# Side-chain swaps in a minibinder against lipoprotein signal peptidase

The starting design is an 82-residue, four-helix minibinder modelled on lipoprotein signal peptidase from Alphaproteobacteria.

Target: MRQSQLRLFGFTIVMIAVTLDQLSKWWIITTVMDPPRVIPITSFFNLVLGLNRGVSFGMFGTSSEIGRWVLTALALGITASLTVWLWRTKTMRLTAALALIIGGAIGNICDRVNIGAVVDFLDFHLGGYHWPAFNVADTGITIGAALIIAEAFAKDNPTGSS

Starting design: MFSYKSLAKRNEKFLDENFSKDSEKRKLLKAKFDHGEYKSEVYQPFLDRMLAALDEAAKKNKHGDKILFILYFIYYVLIFFP

Structure prediction before any mutation:
């Protein structure tokens, strides 16, 4: 694919990821969790209204507003750096991986800016183990990171054929 | 239009309406509603494995692997600190 086609592909994935993330959070806040409740969907999956304010840095952790602003600025800087990298990518796979991370980052940044906490609503548990709640943005970041790591391992240990 | 305070108040109202203030179930559910520290603790082993994988890749390609190392911190910051 040409560079311009890869950039359009990446931007499209970013837009889809942000839209799905923000729409799901909007749906949770406005419809599902008003009135407030915990919804058992299955024996291993619930919907909750989790609010993730993150882990504070030392000297910046004395106020939630200062921590919010610092973390938002840091996340914006990282997102900008990933966008520069996406602009220079040469493969569809790396483009998709970066776009998923960027889209998830923007979704969580929007929550931090607009709400002051990231909305986490997917609550899975199995065999007494409780996974912390997450969201669509987190899913996109995780998949994107896994794709980058998998590509790095493929280059280091190419499939052994003849 | 929605703020942390308004959503947290919504969660507190749910807890107050369904549980006594001193119940263990209220405490456990409140920790689930405000779970940033727990999420960080659970995700840390995966982040450590990702760092180890990126460090192994760095041994083969010095400059590309600085970018992959920064990606570890990106994942950590984007999941736990926003």
């Amino acid at each position: 694919m040409r560079q311009s086609q890869l950039r359009l592909f990446g931007f499209t994935i970013v837009m889809i990821a942000v839209t799905l993330d923000q729409l799901s959070k909007w749906w949770i806040i406005t419809t599902v969790m008003d009135p407030p409740r915990v919804i058992p969907i299955t024996s291993f999956f619930n919907l909750v209204l989790g609010l993730n304010r993150g882990v504070s840095f030392g000297m910046f952790g004395t106020s939630s507003e200062i921590g919010r602003w610092v973390l938002t600025a840091l996340a914006l800087g990282i997102t900008a750096s990933l966008t520069v990298w996406l602009w220079r990518t040469k493969t569809m796979r790396l483009t998709a991986a970066l776009a998923l991370i960027i889209g998830g980052a923007i979704g969580n940044i929007c929550d931090r800016v607009n709400i002051g906490a990231v909305v986490d609503f997917l609550d899975f548990h199995l065999g007494g183990y409780h996974w912390p709640a997450f969201n669509v943005a987190d899913t996109g970041i995780t998949i994107g990171a896994a794709l980058i790591i998998a590509e790095a391992f493929a280059k280091d240990n190419p499939t052994g054929s003849s | 239009m929605f703020s942390y305070k308004s959503l947290a108040k919504r969660n507190e109202k749910f807890l107050d309406e369904n549980f006594s203030k001193d119940s263990e179930k209220r405490k456990l559910l409140k920790a689930k509603f405000d779970h940033g520290e727990y999420k960080s603790e659970v995700y840390q082993p995966f982040l450590d494995r990702m760092l180890a994988a990126l460090d192994e890749a760095a041994k083969k390609n010095k400059h590309g692997d600085k970018i992959l190392f920064i990606l570890y911190f990106i994942y950590y910051v984007l999941i736990f600190f926003p």

Helices 1 and 2 sit near target V38 and L51, helix 3 reaches target D120, P132 and D138, and helix 4 lies along largely hydrophobic target helices. All structures and outcomes are computed, and none is measured.

Each step modifies the best design so far, the reference. Residues belong to the binder unless marked as the target's.

## Step 1: Y4I, R10M, D34Y, H35M

Y4 rests on target L51 and R53, and D34 grazes target L51. R10 hydrogen-bonds to the target's I29 and M33 backbone, and H35 to target D120. The binder bearing these swaps is predicted to underperform the reference by far. No reliable pose emerges, possibly because methionines cannot replace those side-chain bonds.

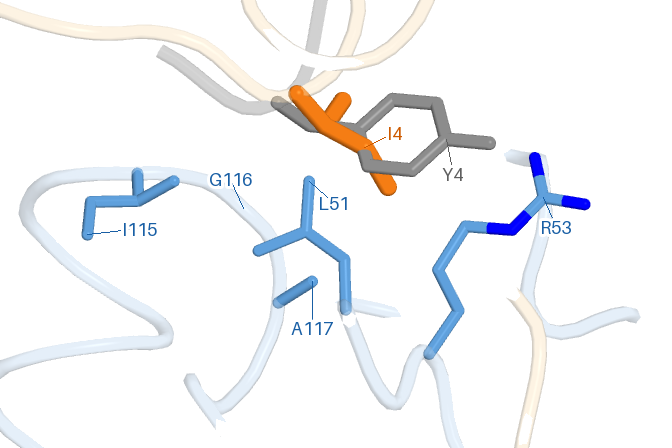
Y4I beside target L51, R53 and I115, with the old side chain gray, the new orange and target residues blue. Dashes in these pictures mark polar contacts in a single prediction; the text follows the consensus of the predictions, so the two can differ.

## Step 2: R10I, D34T, F80W

Besides bonding to backbone, R10 contacts target P36. D34 and F80 only brush the target. Against the reference, predicted binding is much weaker. The pose is uncertain, and isoleucine's lack of a side-chain donor may contribute.

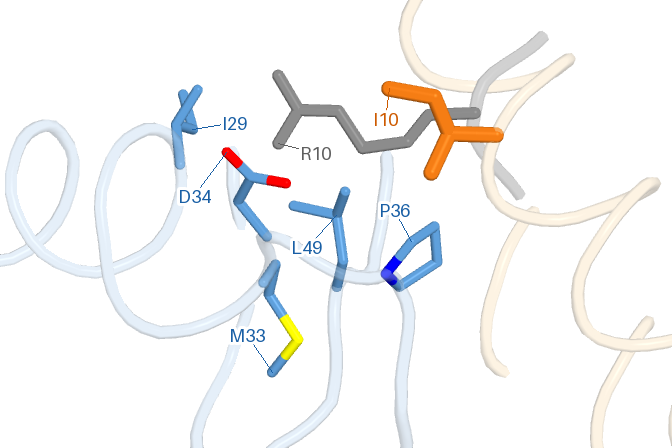
R10I near target I29, M33 and P36.

## Step 3: L7Y, K60R, Y75F, L78F

L7 lies against target I29, L49 and L51, and K60 against target D156. Y75 hydrogen-bonds to target T142, while L78 meets target A75 and A105. The prediction is a large regression, with no dependable pose. Y75F removes a hydroxyl, and the added rings may crowd leucine-sized sites.

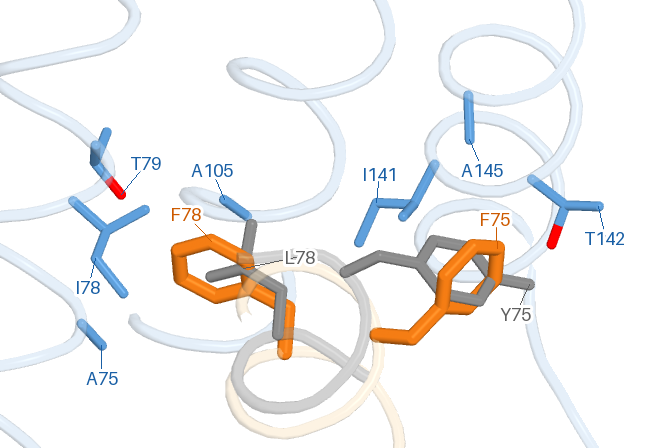
L78F and Y75F near target A75, A105 and T142.

## Step 4: F2D, R10E, F81I

F2 covers target I29 and T30, R10 bonds to target backbone, and F81 contacts target F57 and L71. Following these swaps, the binder is expected to bind far less tightly. Its placement is unresolved, but glutamate plausibly suits neither the backbone carbonyls nor nearby target D34.

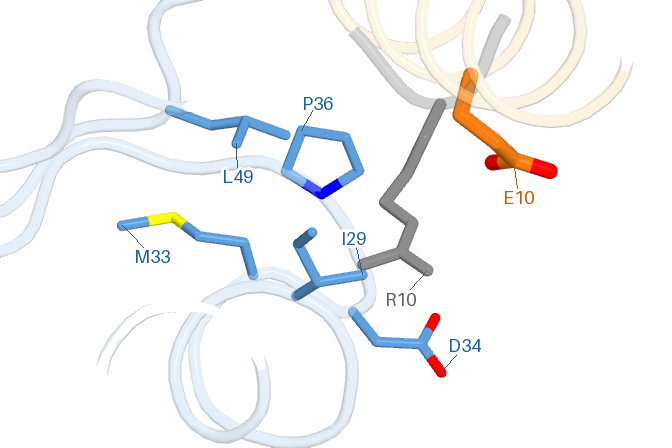
R10E near target I29, M33 and D34.

## Step 5: H35N, Y38F, A57K, F81Q

H35 bonds to target D120 and A133, and Y38 to the target's H130 backbone. A57 skims target D156, and F81 leans on target F57 and L71. Once these swaps are introduced, predicted binding is tighter, and this becomes the reference.

N35 keeps both bonds and adds a backbone pairing with target L51, while F38 spreads across target H130, W131 and P132. K57 and Q81 make little contact. The compact asparagine may seat better, though no swap is tested alone.

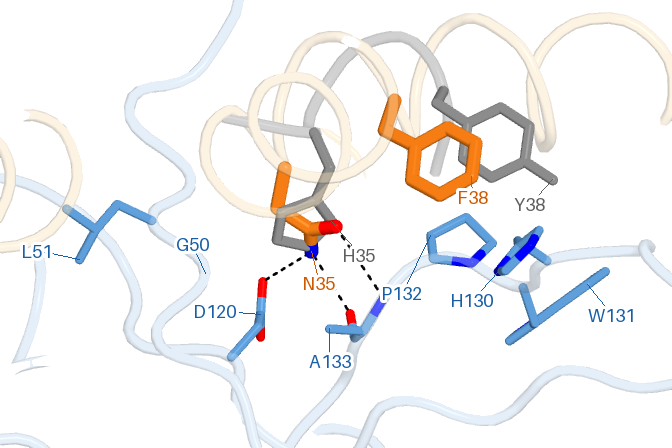
H35N and Y38F among target L51, D120, W131 and P132.

## Step 6: R10L, F14N, K39I, S40K

R10 bonds to target backbone, F14 covers target P36 to V38, K39 forms salt bridges with target D120 and D138, and S40 grazes target V55. The variant shows sharply reduced predicted binding and no reliable pose. Leaving two aspartates without their lysine is one likely cost.

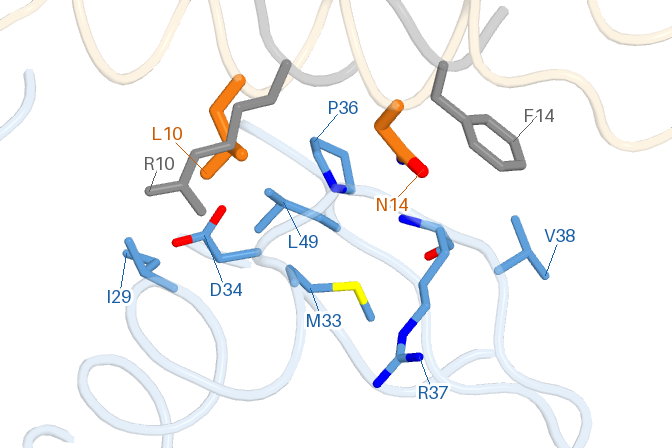
R10L and F14N near target M33, P36 and V38.

## Step 7: F2P, F14Y, N61S

F2 touches target I29 and T30, F14 touches target P36 to V38, and N61 has no stable partner. This binder is predicted to perform like the reference, which is kept. P2 still meets target I29, S61 grazes target D156, and Y14 preserves the old contacts, probably because the ring remains.

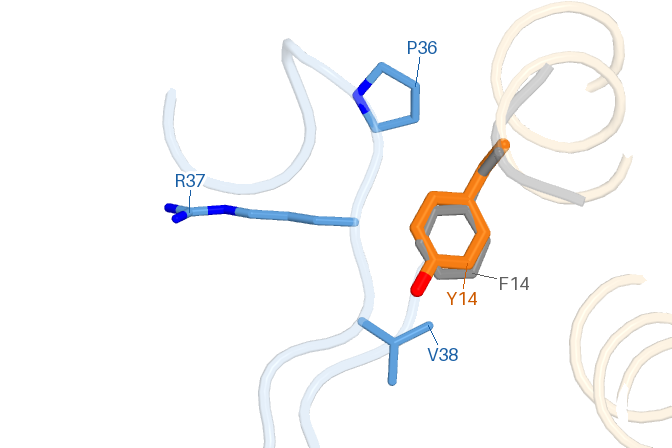
F14Y against target P36, R37 and V38.

## Step 8: Y4E, L29R, K39L, L71S

Y4 rests on target L51 and R53, and L29 brushes target V38. K39 bridges the target aspartates, and L71 meets target A145 and I149. Compared with the reference, predicted binding is far weaker, and the pose is uncertain. Lost hydrophobic cover and lost salt bridges could both matter.

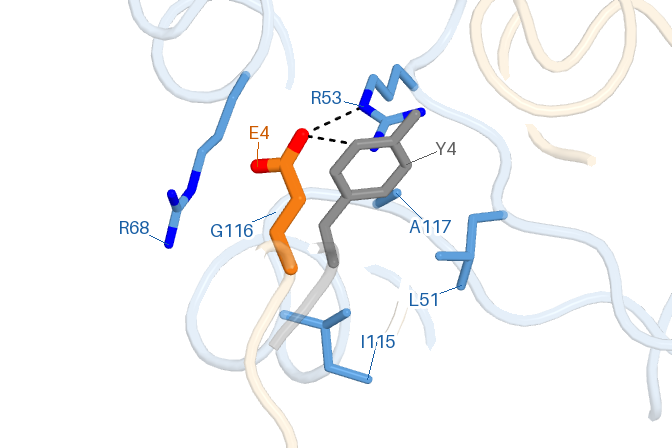
Y4E near target L51, R53 and I115.

## Step 9: F38Y, V42D, L71N, V77I

F38 and V42 share target W131 and P132. L71 meets target A145 and I149, and V77 meets target L74, A75 and I78. The modelled result is a steep regression without a credible pose. Tyrosine at 38 served in the starting design, so polar groups on the greasy surfaces at 42 and 71 are likelier causes.

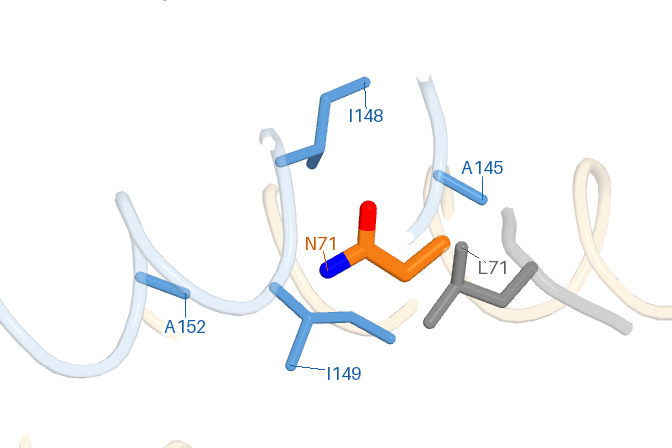
L71N near target A145, I148 and I149.

## Step 10: L28I, F33P, F38R, L78Q

L28 and F38 touch target H130, F33 pairs backbones with target L51, and L78 nestles among target A75, A105 and I141. With these swaps, the binder is expected to bind much less tightly. No clear pose forms. Proline lacks a backbone NH and may disturb the pairing, while glutamine seems ill suited to a hydrophobic site.

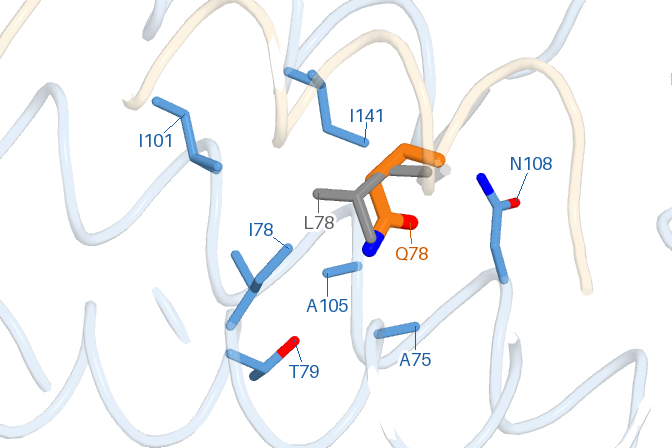
L78Q among target A75, A105 and I141.

## Step 11: A8V, F33M, G36P, I79L

A8 and G36 graze target L51, F33 contacts target V38, and I79 contacts target D138 and I141. Once these swaps are made, predicted binding is far weaker.

M33 keeps the backbone pairing with target L51 but leaves target V38, while L79 retains its partners. L7 and N11 lose their hold on target L49, suggesting that helix 1 shifts. These changes only partly explain so large a drop.

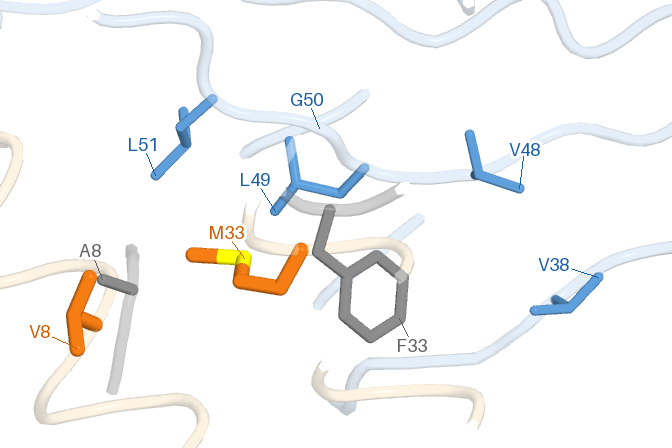
F33M and A8V near target V38, L49 and L51.

## Step 12: R10A, G36K, F38K

R10 bonds to target backbone, G36 skims target L51 and N52, and F38 covers target H130 to P132. The variant shows greatly reduced predicted binding, with no reliable pose. Alanine cannot make arginine's bonds, and lysine may not fit where glycine sat.

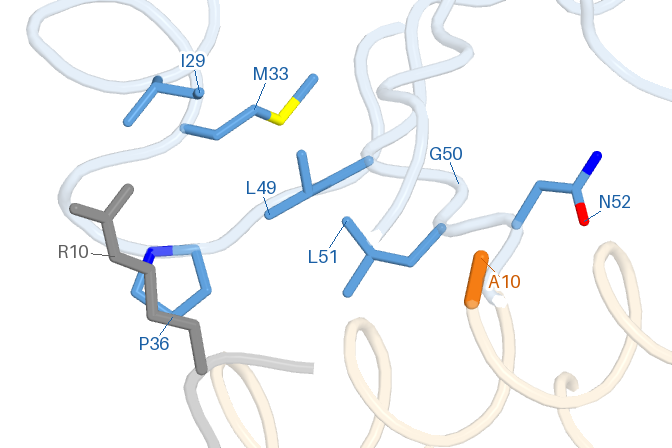
R10A near target I29, M33 and P36, with the variant overlaid on the earlier design's pose.

## Step 13: S40Y, N61S, I79V

S40 brushes target V55, N61 has no lasting contact, and I79 meets target D138 and I141. The binder bearing these swaps is predicted to outperform the reference and replaces it. Y40 now rests on target V55, V79 keeps both partners, and S61 stays free. The ring's added contact may help, although its effect is not isolated.

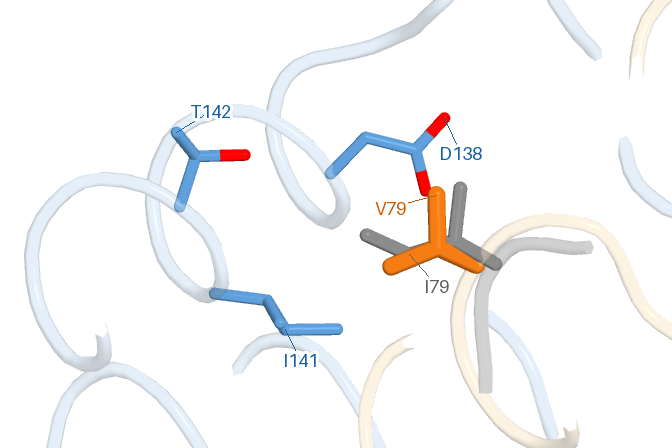
I79V beside target D138, I141 and T142.

## Step 14: A8P, F14A, F33M, F38L

A8 grazes target L51. F14 and F33 both touch target V38, and F38 touches target H130 and P132. Relative to the reference, predicted binding is much weaker, and the pose is unresolved. Proline may distort helix 1, and removing the rings at 14 and 33 probably uncovers target V38.

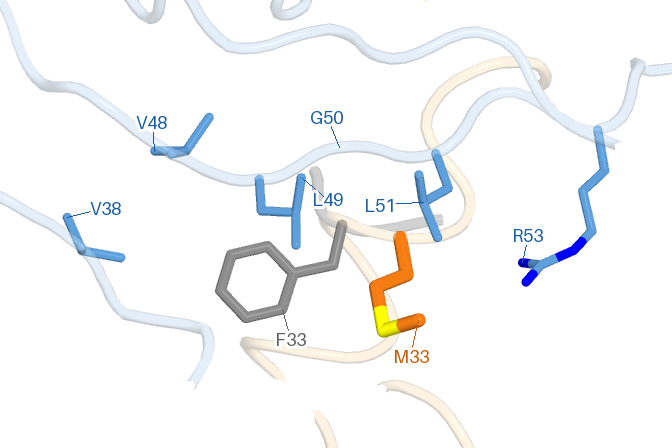
F33M near target V38, V48 and L51.

## Step 15: Y43M, G64V, L71I, F80I

Y43 lies on target W131, G64 has no stable partner, L71 meets target A145 and I149, and F80 skims target N52. The prediction is an improvement, and this becomes the reference.

V64 reaches target A152, F153 and D156. I71 adds target I148, M43 adds target P132, and the I80 backbone bonds to target N52. L54 and K57 also meet target F153, so broader packing along that target helix plausibly contributes.

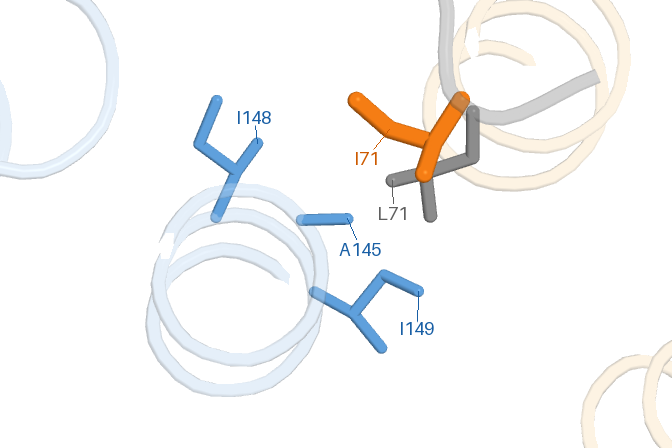
L71I against target A145, I148 and I149.

## Step 16: Y4Q, K39R, V79K

Y4 rests on target L51 and R53, K39 bridges target D120 and D138, and V79 touches target D138 and I141. Following these swaps, the binder is expected to bind far less tightly, with no trustworthy pose. Arginine preserves the charge but may fit poorly, and K79 could compete for the same aspartate.

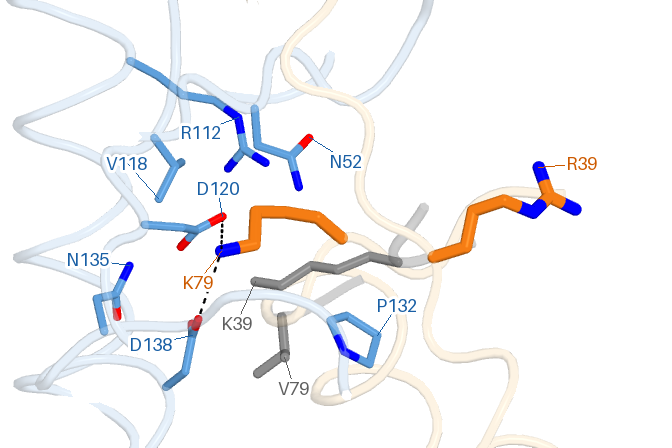
K39R and V79K near target R112, D120 and D138.

## Step 17: F33Y, K57R, V77L, P82F

F33 contacts target V38, K57 target F153, and V77 target I78. P82 pairs backbones with target V55 and S56. Once these swaps are in place, predicted binding is weaker.

R57 gains a salt bridge with target D156, and L77 stays on target I78. However, Y33 trades target V38 for L49, and F82 exchanges its backbone bonds for one to target N52. These losses may outweigh the bridge.

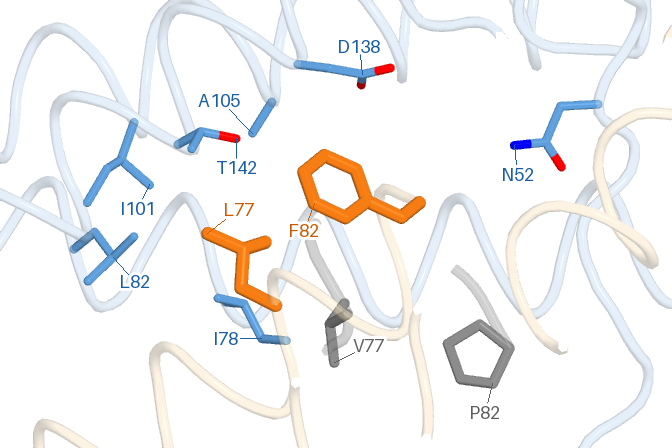
P82F and V77L near target N52 and I78, with the old binder overlaid on the new pose.

## Step 18: F2P, F14Y, F38D, I74V

F2 touches target I29 and T30, F14 target P36 to V38, F38 target H130 to P132, and I74 target I78. The variant shows essentially unchanged predicted binding, so the reference stays. P2, Y14 and V74 keep most contacts. D38 loses target W131 but hydrogen-bonds to target H130, suggesting that this position needs no ring.

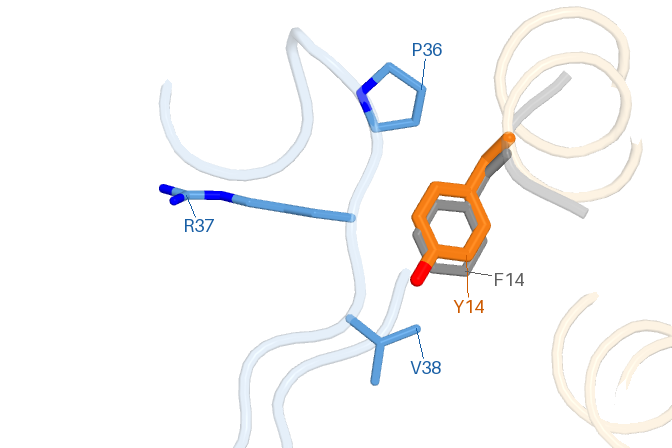
F14Y beside target P36, R37 and V38.

## The final design

The best design comes from step 15 and carries the swaps of steps 5, 13 and 15. Its interface is confidently modelled, and its predicted binding far exceeds that of the start.

Final design: MFSYKSLAKRNEKFLDENFSKDSEKRKLLKAKFDNGEFKYEVMQPFLDRMLAALDEKAKKSKHVDKILFIIYFIYYVLVIQP

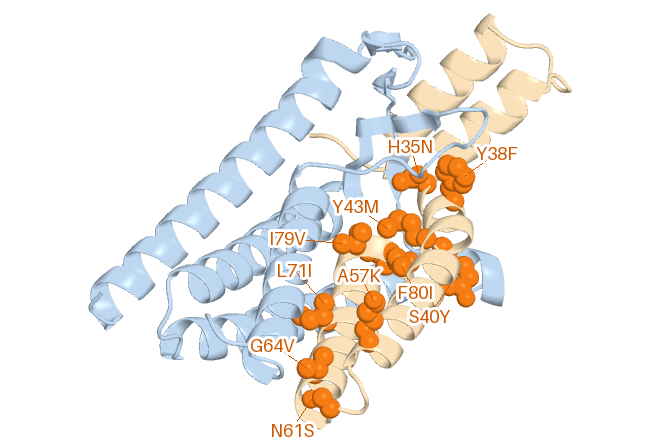
The final complex, with the target pale blue, the binder pale orange and side chains that differ from the start as orange spheres.

## What the target wants

Because swaps come in groups, single-position preferences are inferences. The predictions favor keeping R10 against the target's I29 and M33 backbone, K39 between target D120 and D138, and Y4 on target L51. Every variant replacing one of these fares far worse. They also favor a compact hydrogen-bonding residue at 35, with phenylalanine at 33 and an aromatic ring at 14 over target V38.

Along the target helices, the predictions favor aliphatic side chains at 64, 71, 78 and 79, with Y75 bonding to target T142. Hydrophobic residues at 42 and 43 suit target W131 and P132, as Y40 suits target V55, and P82 supplies backbone bonds. Positions 2, 38 and 74 tolerate some change.

The predictions argue against polar or charged groups at 42, 71, 78 and 79, and against prolines at 8, 33 and 36.